Side-chain replacements in a nanobody against a Pseudomonas HigA antitoxin

The target was a HigA family addiction module antitoxin from Pseudomonas, possibly a single domain of it. The site comprised helical surfaces bearing acidic, hydrophobic and polar side chains, together with the N-terminal loop.

Target sequence: MSRIGMRPIHPGEILSEEFLKPLGMTTEALARSLNETEAEIGDVVSQQAGVSAGLAKKLSIQLNTTPEFWLNLQSSFDLRTAQIERG

Starting nanobody: DVQLVESGGGLVQPGGSLRLSCAASGRTSSILGMGWFRQAPGKAREFVVAINDEGSTKDAVSLEGRFTISRDNAKNTVYLQINSLRPEDTAVYYCASAPIALIDALPSRSNYVYWGQGTLVTVSS

Folding the sequences together gives this model.
Amino acid sequence: MSRIGMRPIHPGEILSEEFLKPLGMTTEALARSLNETEAEIGDVVSQQAGVSAGLAKKLSIQLNTTPEFWLNLQSSFDLRTAQIERG
Amino acid sequence: DVQLVESGGGLVQPGGSLRLSCAASGRTSSILGMGWFRQAPGKAREFVVAINDEGSTKDAVSLEGRFTISRDNAKNTVYLQINSLRPEDTAVYYCASAPIALIDALPSRSNYVYWGQGTLVTVSS
């Protein structure tokens, strides 16, 4: 049985599925509330970019999490991706 | 869209044992770690034990190993085995899920996104 069937979970997926979708919030609205560009937030949601420490802080305030929540999501994704690439 | 349902709470005598269950449903890819927390009357919710997606566990040292988590992935269920029950273990026990697989992050309550409604364990003196 291969590890290829188990996928890493990108922080953008969590942002979209566990926060934006249940709240009925668009990426445009989130970007505006964070004073970030739509392109930057869109890149995270589309899983083209990760969550930086700066963004983690802004997300934590807006979404009532800790900054560590987002940084740990990023670390978990990076670790799982590296594990799959070695396997 | 993860739903957690705890069961198995009840009244037990000191020294007894109890097994709690937490059935998870919904998107399984978002359930990377599971934890148990408890809240005694008038106290803050505290970490008990957690298990990550690979089966590694971490428990609160102050509980002296009396609390053991296990996982049945086929049933999407986690269990909490509580042994040598003491009156101070009386609390509402909560199951929670976190999308974070890093075991050292799982004791942090703020990393958990979904919470069950809790099940009451009462240890009579």

All structures and binding outcomes were computational estimates, and none was measured. Residues are numbered sequentially along each chain, without an antibody scheme. Each mutant was built on and compared with the incumbent, the best nanobody so far, and every replacement was in the nanobody.

1. The replacement p.Val113Asn removed a CDR3 valine that lay against the target's Phe69. It was predicted to impair binding, and no reliable pose emerged. A polar amide probably suited the aromatic ring less well than valine's methyl groups.

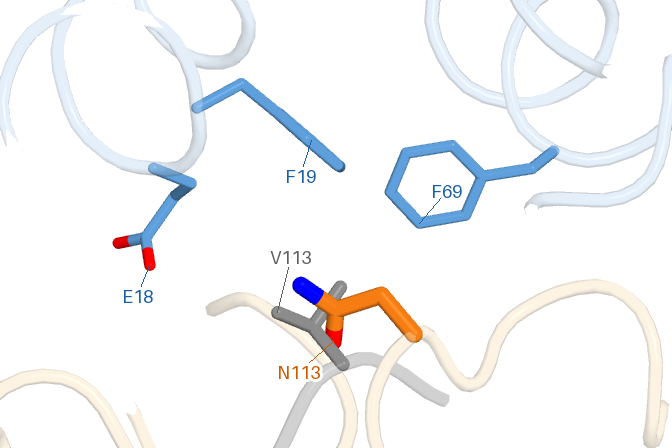
The p.Val113Asn replacement near target Glu18, Phe19 and Phe69, with the old side chain gray, the new one orange and target residues blue. Throughout, dashed lines are the polar contacts of just the one model drawn; the description keeps to bonds found in a majority of the models.

2. In p.Pro99Leu, leucine replaced a CDR3 proline resting on the target's Ile14, Phe69 and Leu73. Binding was predicted to suffer, and the mutant could not be placed with confidence. Hydrophobicity alone apparently did not suffice on this patch.

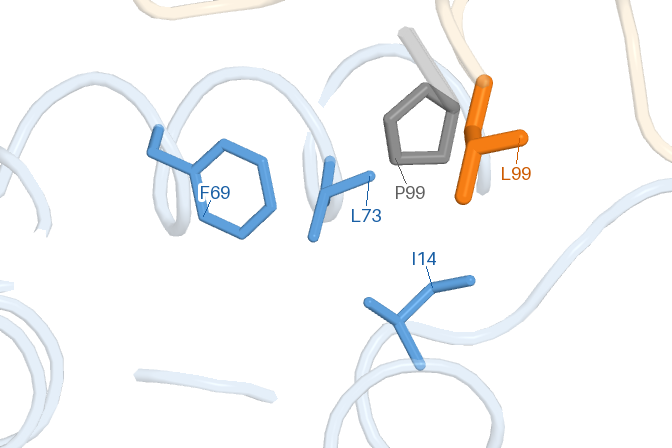
p.Pro99Leu with target Ile14, Phe69 and Leu73.

3. Asn111 of CDR3, also against the target's Phe69, was exchanged in p.Asn111Lys. This was predicted to impair binding and left the pose uncertain. A long, charged side chain may have fitted poorly where the compact amide had sat.

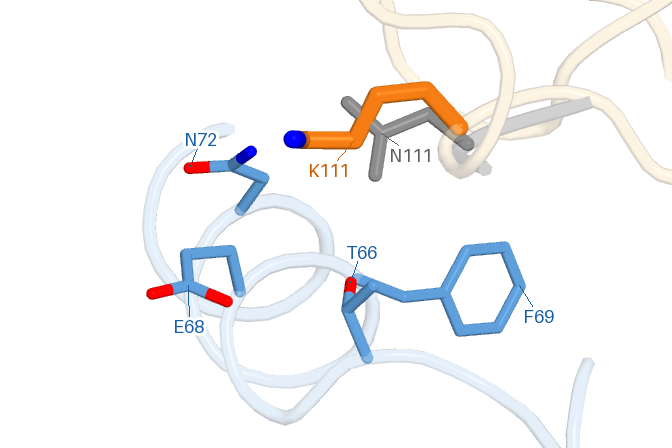
p.Asn111Lys, laid onto the earlier design's pose, with target Thr66, Glu68, Phe69 and Asn72.

4. The mutant p.Pro99Phe + p.Ala105Ile changed the proline on the hydrophobic patch and a CDR3 alanine touching the target's Asn72. The pair was predicted to improve binding and became the incumbent. Phe99 met target Ile14 and Glu18, while Ile105 stayed on Asn72. Nanobody Arg27 gained a salt bridge to target Glu17, and nanobody Ser110 eased off target Thr66. Larger nonpolar surfaces may have helped, but neither replacement could be credited alone.

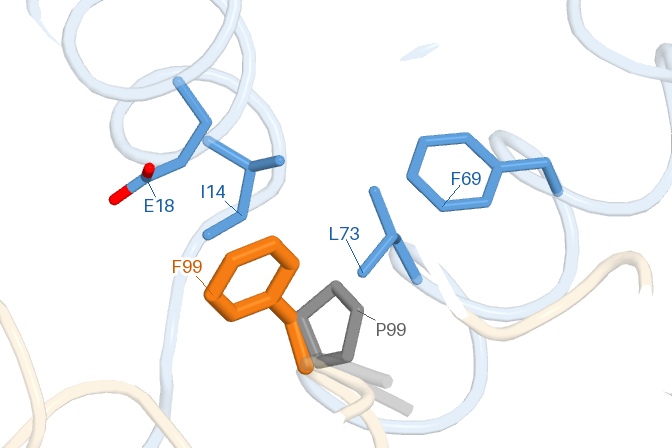
p.Pro99Phe with target Ile14, Glu18, Phe69 and Leu73.

5. With p.Ile105Pro, proline took the place of the isoleucine on the target's Asn72. The prediction was a severe impairment of binding, with no dependable pose. Proline restricts the backbone and lacks an amide hydrogen, so it may have distorted CDR3.

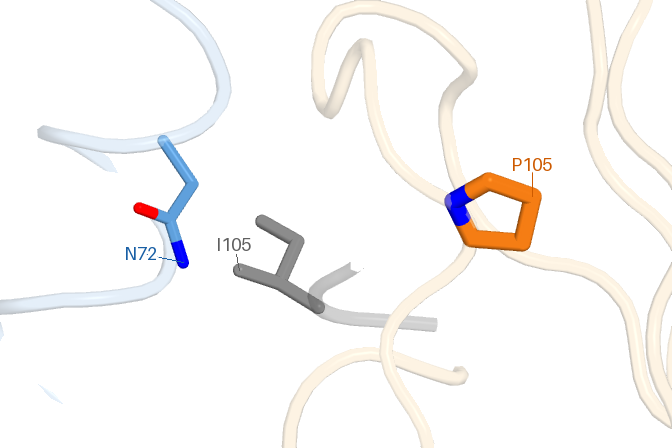
p.Ile105Pro, laid onto the earlier design's pose, with target Asn72.

6. Ser110 of CDR3, which only grazed the target's Thr66 and Phe69, became valine in p.Ser110Val. Predicted binding was essentially unchanged, and the incumbent stayed. Valine settled against Thr66, but this apparently peripheral contact added little.

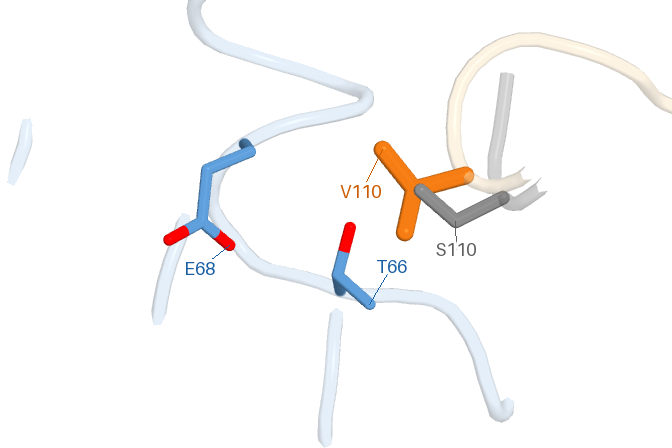
p.Ser110Val with target Thr66 and Glu68.

7. The replacement p.Phe99Tyr added a hydroxyl to the ring lying on the target's Ile14 and Glu18. It was predicted to impair binding, and no convincing pose was found. The hydroxyl may have lacked room or a hydrogen-bonding partner in largely nonpolar surroundings.

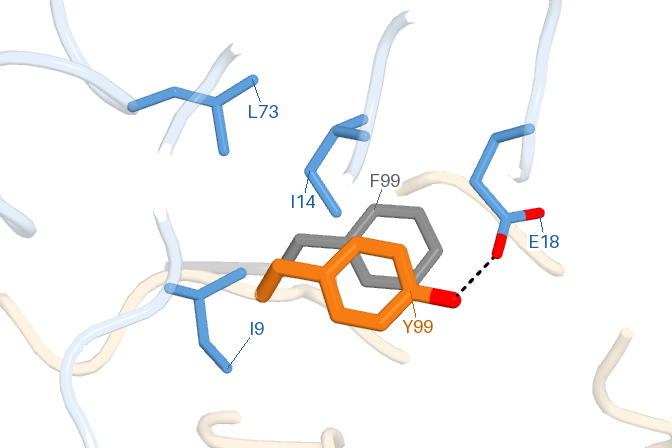
p.Phe99Tyr with target Ile9, Ile14, Glu18 and Leu73.

8. In p.Ser110Gly, the serine skimming the target's Thr66 and Phe69 lost its side chain. Impaired binding was predicted, with the placement unresolved. So light a contact hardly explained this, although glycine might have loosened the loop.

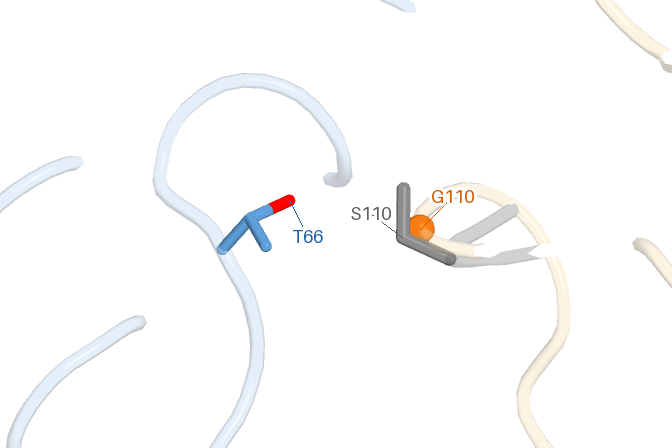
p.Ser110Gly with target Thr66.

9. Ser30 of CDR1, just within reach of the target's Arg7, Ile9, Glu13 and Glu18, was replaced in p.Ser30Arg. The mutant was predicted to improve binding and took over as incumbent. Arg30 formed salt bridges with target Glu13, Glu17 and Glu18 and lay along Ile9 and Ile14. Nanobody Arg27 gave up its bridge to Glu13 and its proximity to target Arg7, while nanobody Phe99 reached target Phe69. Arginine's aliphatic stem and cationic tip seemed to match this mixed surface, outweighing its own nearness to the like-charged Arg7.

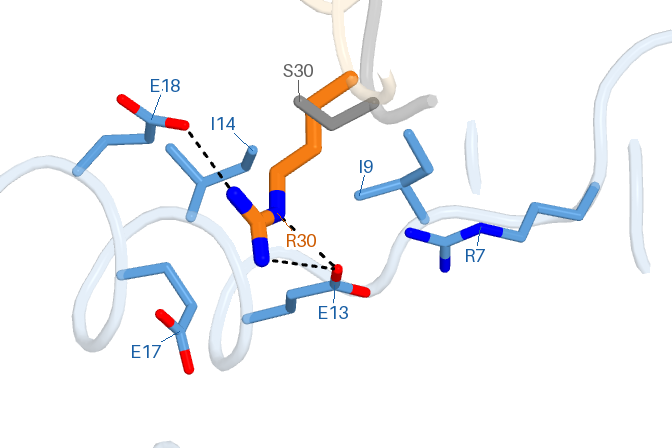
p.Ser30Arg with target Arg7, Ile9, Glu13, Ile14, Glu17 and Glu18.

10. The mutant p.Ile100Ser + p.Ser110Glu altered a CDR3 isoleucine on the target's Asn72, Leu73 and Ser76, and the serine now resting on Thr66. It was predicted to leave binding about the same and was not retained. Ser100 only brushed Asn72 and Ser76, while Glu110 kept the Thr66 contact. New contacts, from nanobody Glu54 to target Arg80 and from nanobody Leu102 to target Ser75, may have offset the lost packing.

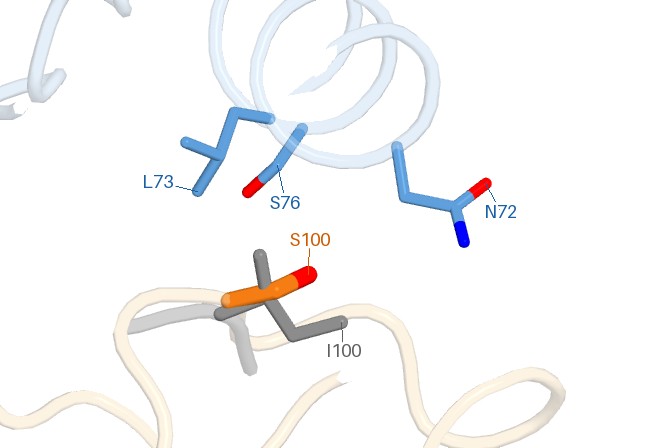
p.Ile100Ser with target Asn72, Leu73 and Ser76.

11. The replacement p.Arg30Gly removed the side chain spanning the target's Ile9, Ile14 and neighbouring glutamates. It was predicted to impair binding greatly. The pose shifted, Gly30 scarcely reached target Gly5 and Ile9, and nanobody Phe99 left target Phe69. Arg30 had probably anchored the arrangement.

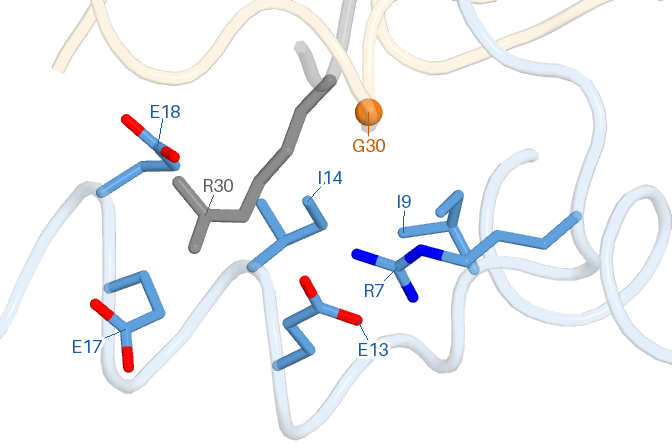
p.Arg30Gly with target Arg7, Ile9, Glu13, Ile14, Glu17 and Glu18.

12. The replacement p.Ser110Gly was repeated on the Arg30 incumbent, whose serine lay on the target's Thr66. Little change in binding was predicted, and serine was kept. Gly110 made only glancing contact with target Thr66 and Phe69. Anchoring by Arg30 may have made tolerable a replacement that had earlier been unfavorable.

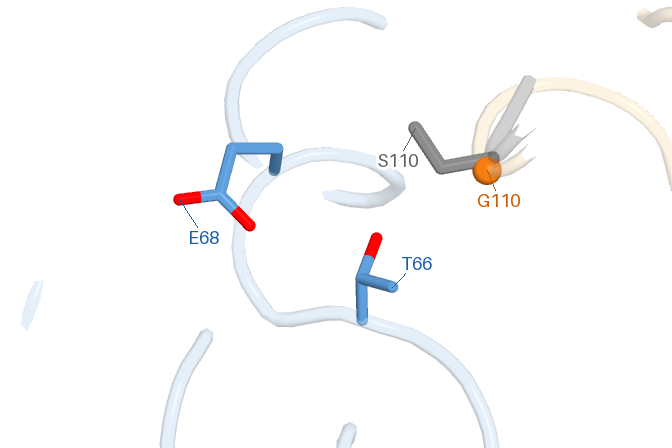
p.Ser110Gly with target Thr66 and Glu68.

13. In p.Ile105Ala, the isoleucine against the target's Asn72 reverted to the original alanine. This was predicted to improve binding greatly, giving a new incumbent. Ala105 hardly touched Asn72, but the backbone of nanobody Ala101 hydrogen-bonded to target Ser76, and nanobody Glu54 packed and paired with target Arg80. Nanobody Arg30 lost its bridge to target Glu17 and its packing on Glu18. The smaller residue probably let CDR3 seat better without proline's backbone constraint. This hinted that Phe99 had driven the gain in mutant 4, though it was never tested alone.

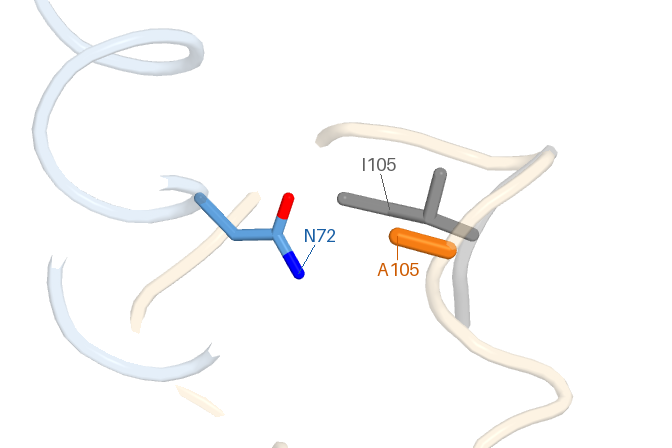
p.Ile105Ala with target Asn72.

14. The serine on the target's Thr66 was exchanged by itself in p.Ser110Glu. The change was predicted to be roughly neutral for binding, so the incumbent stood. Glu110 stayed on Thr66, and nanobody Arg30 regained its bridge to target Glu17. The added charge evidently offered little here.

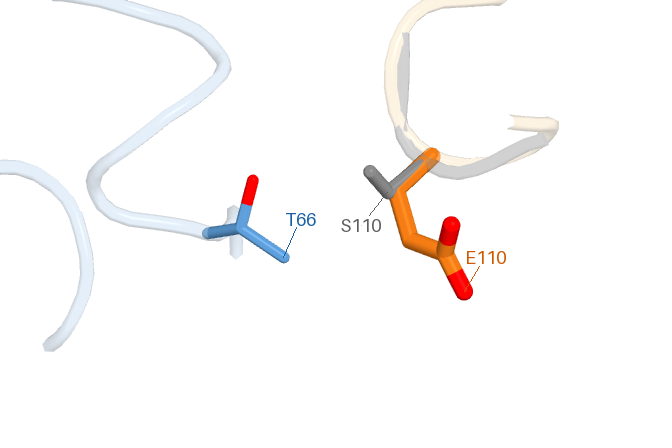
p.Ser110Glu with target Thr66.

15. The replacement p.Leu32Val shortened a CDR1 leucine lying on the target's Ile9. It was predicted to impair binding. Val32 only skimmed target Met1, Met6 and Ile9. Packing was also lost between nanobody Glu54 and target Arg80, and between nanobody Ile100 and target Ser76, although Arg30 again bridged to Glu17. Valine was probably too short to fill the space.

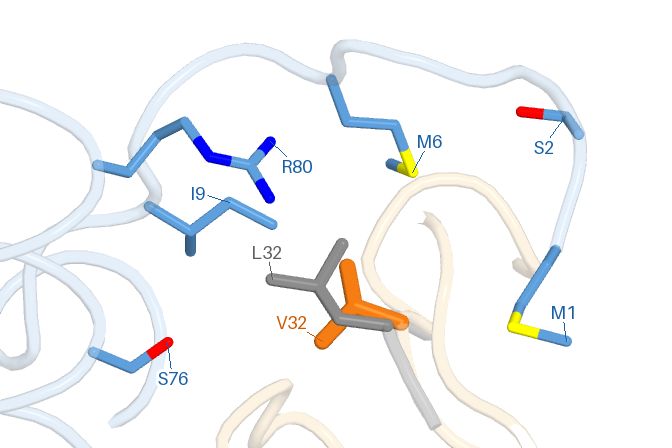
p.Leu32Val with target Met1, Ser2, Met6, Ile9, Ser76 and Arg80.

16. The mutant p.Leu32Phe + p.Ala101Ser changed the leucine on the target's Ile9 and the CDR3 alanine whose backbone bonded to Ser76. A large impairment of binding was predicted. Phe32 still met Ile9, and Ser101 kept the backbone bond while adding hydrogen bonds to target Ser76 and Arg80. However, nanobody Arg30 left target Ile14, and nanobody Glu54 no longer packed on Arg80. Crowding was plausible, but neither replacement could be blamed alone.

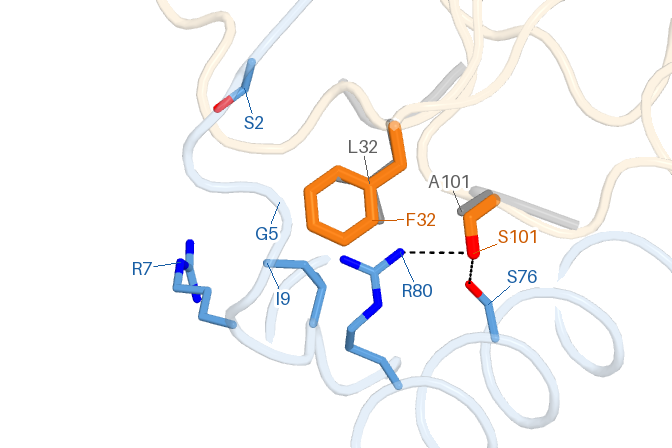
p.Leu32Phe + p.Ala101Ser with target Ser2, Gly5, Arg7, Ile9, Ser76 and Arg80.

The best design was mutant 13, which differed from the start by p.Ser30Arg + p.Pro99Phe. It had a confidently modelled interface and was predicted to bind far better than the starting nanobody.

Final nanobody: DVQLVESGGGLVQPGGSLRLSCAASGRTSRILGMGWFRQAPGKAREFVVAINDEGSTKDAVSLEGRFTISRDNAKNTVYLQINSLRPEDTAVYYCASAFIALIDALPSRSNYVYWGQGTLVTVSS

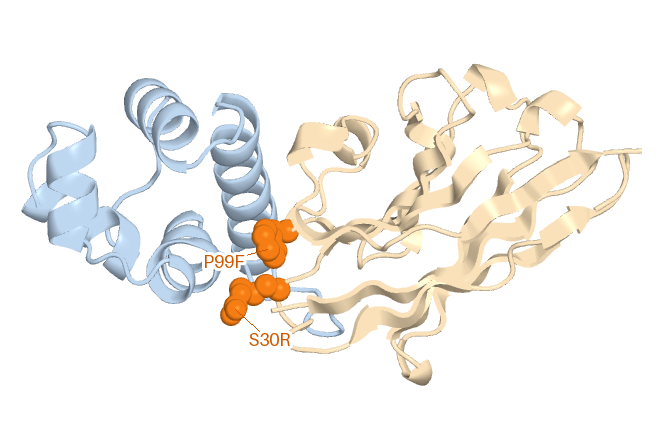
The final complex, with the target pale blue, the nanobody pale orange and side chains differing from the start as orange spheres.

The predictions favored a long cationic side chain at nanobody position 30, reaching across the target's Ile9 and Ile14 to its glutamates. They favored phenylalanine at 99 against target Ile14, leucine at 32 against Ile9, valine at 113 against Phe69, and the compact Asn111, which finally hydrogen-bonded to target Asn72. Alanine at 105 seemed to let the nanobody's Ala101 backbone reach target Ser76. Nanobody Asp53 and Glu54 paired with target Arg80, and Tyr114 with Glu18, though these were never varied. Position 110 was largely indifferent once Arg30 was present, and serine at 100 was tolerated in a double mutant.

The predictions disfavored glycine at 30, valine at 32, leucine or tyrosine at 99, isoleucine or proline at 105, lysine at 111, asparagine at 113, and Phe32 combined with Ser101. Overall, they favored matched charge and closely fitted side chains over added bulk or hydrogen bonds for their own sake.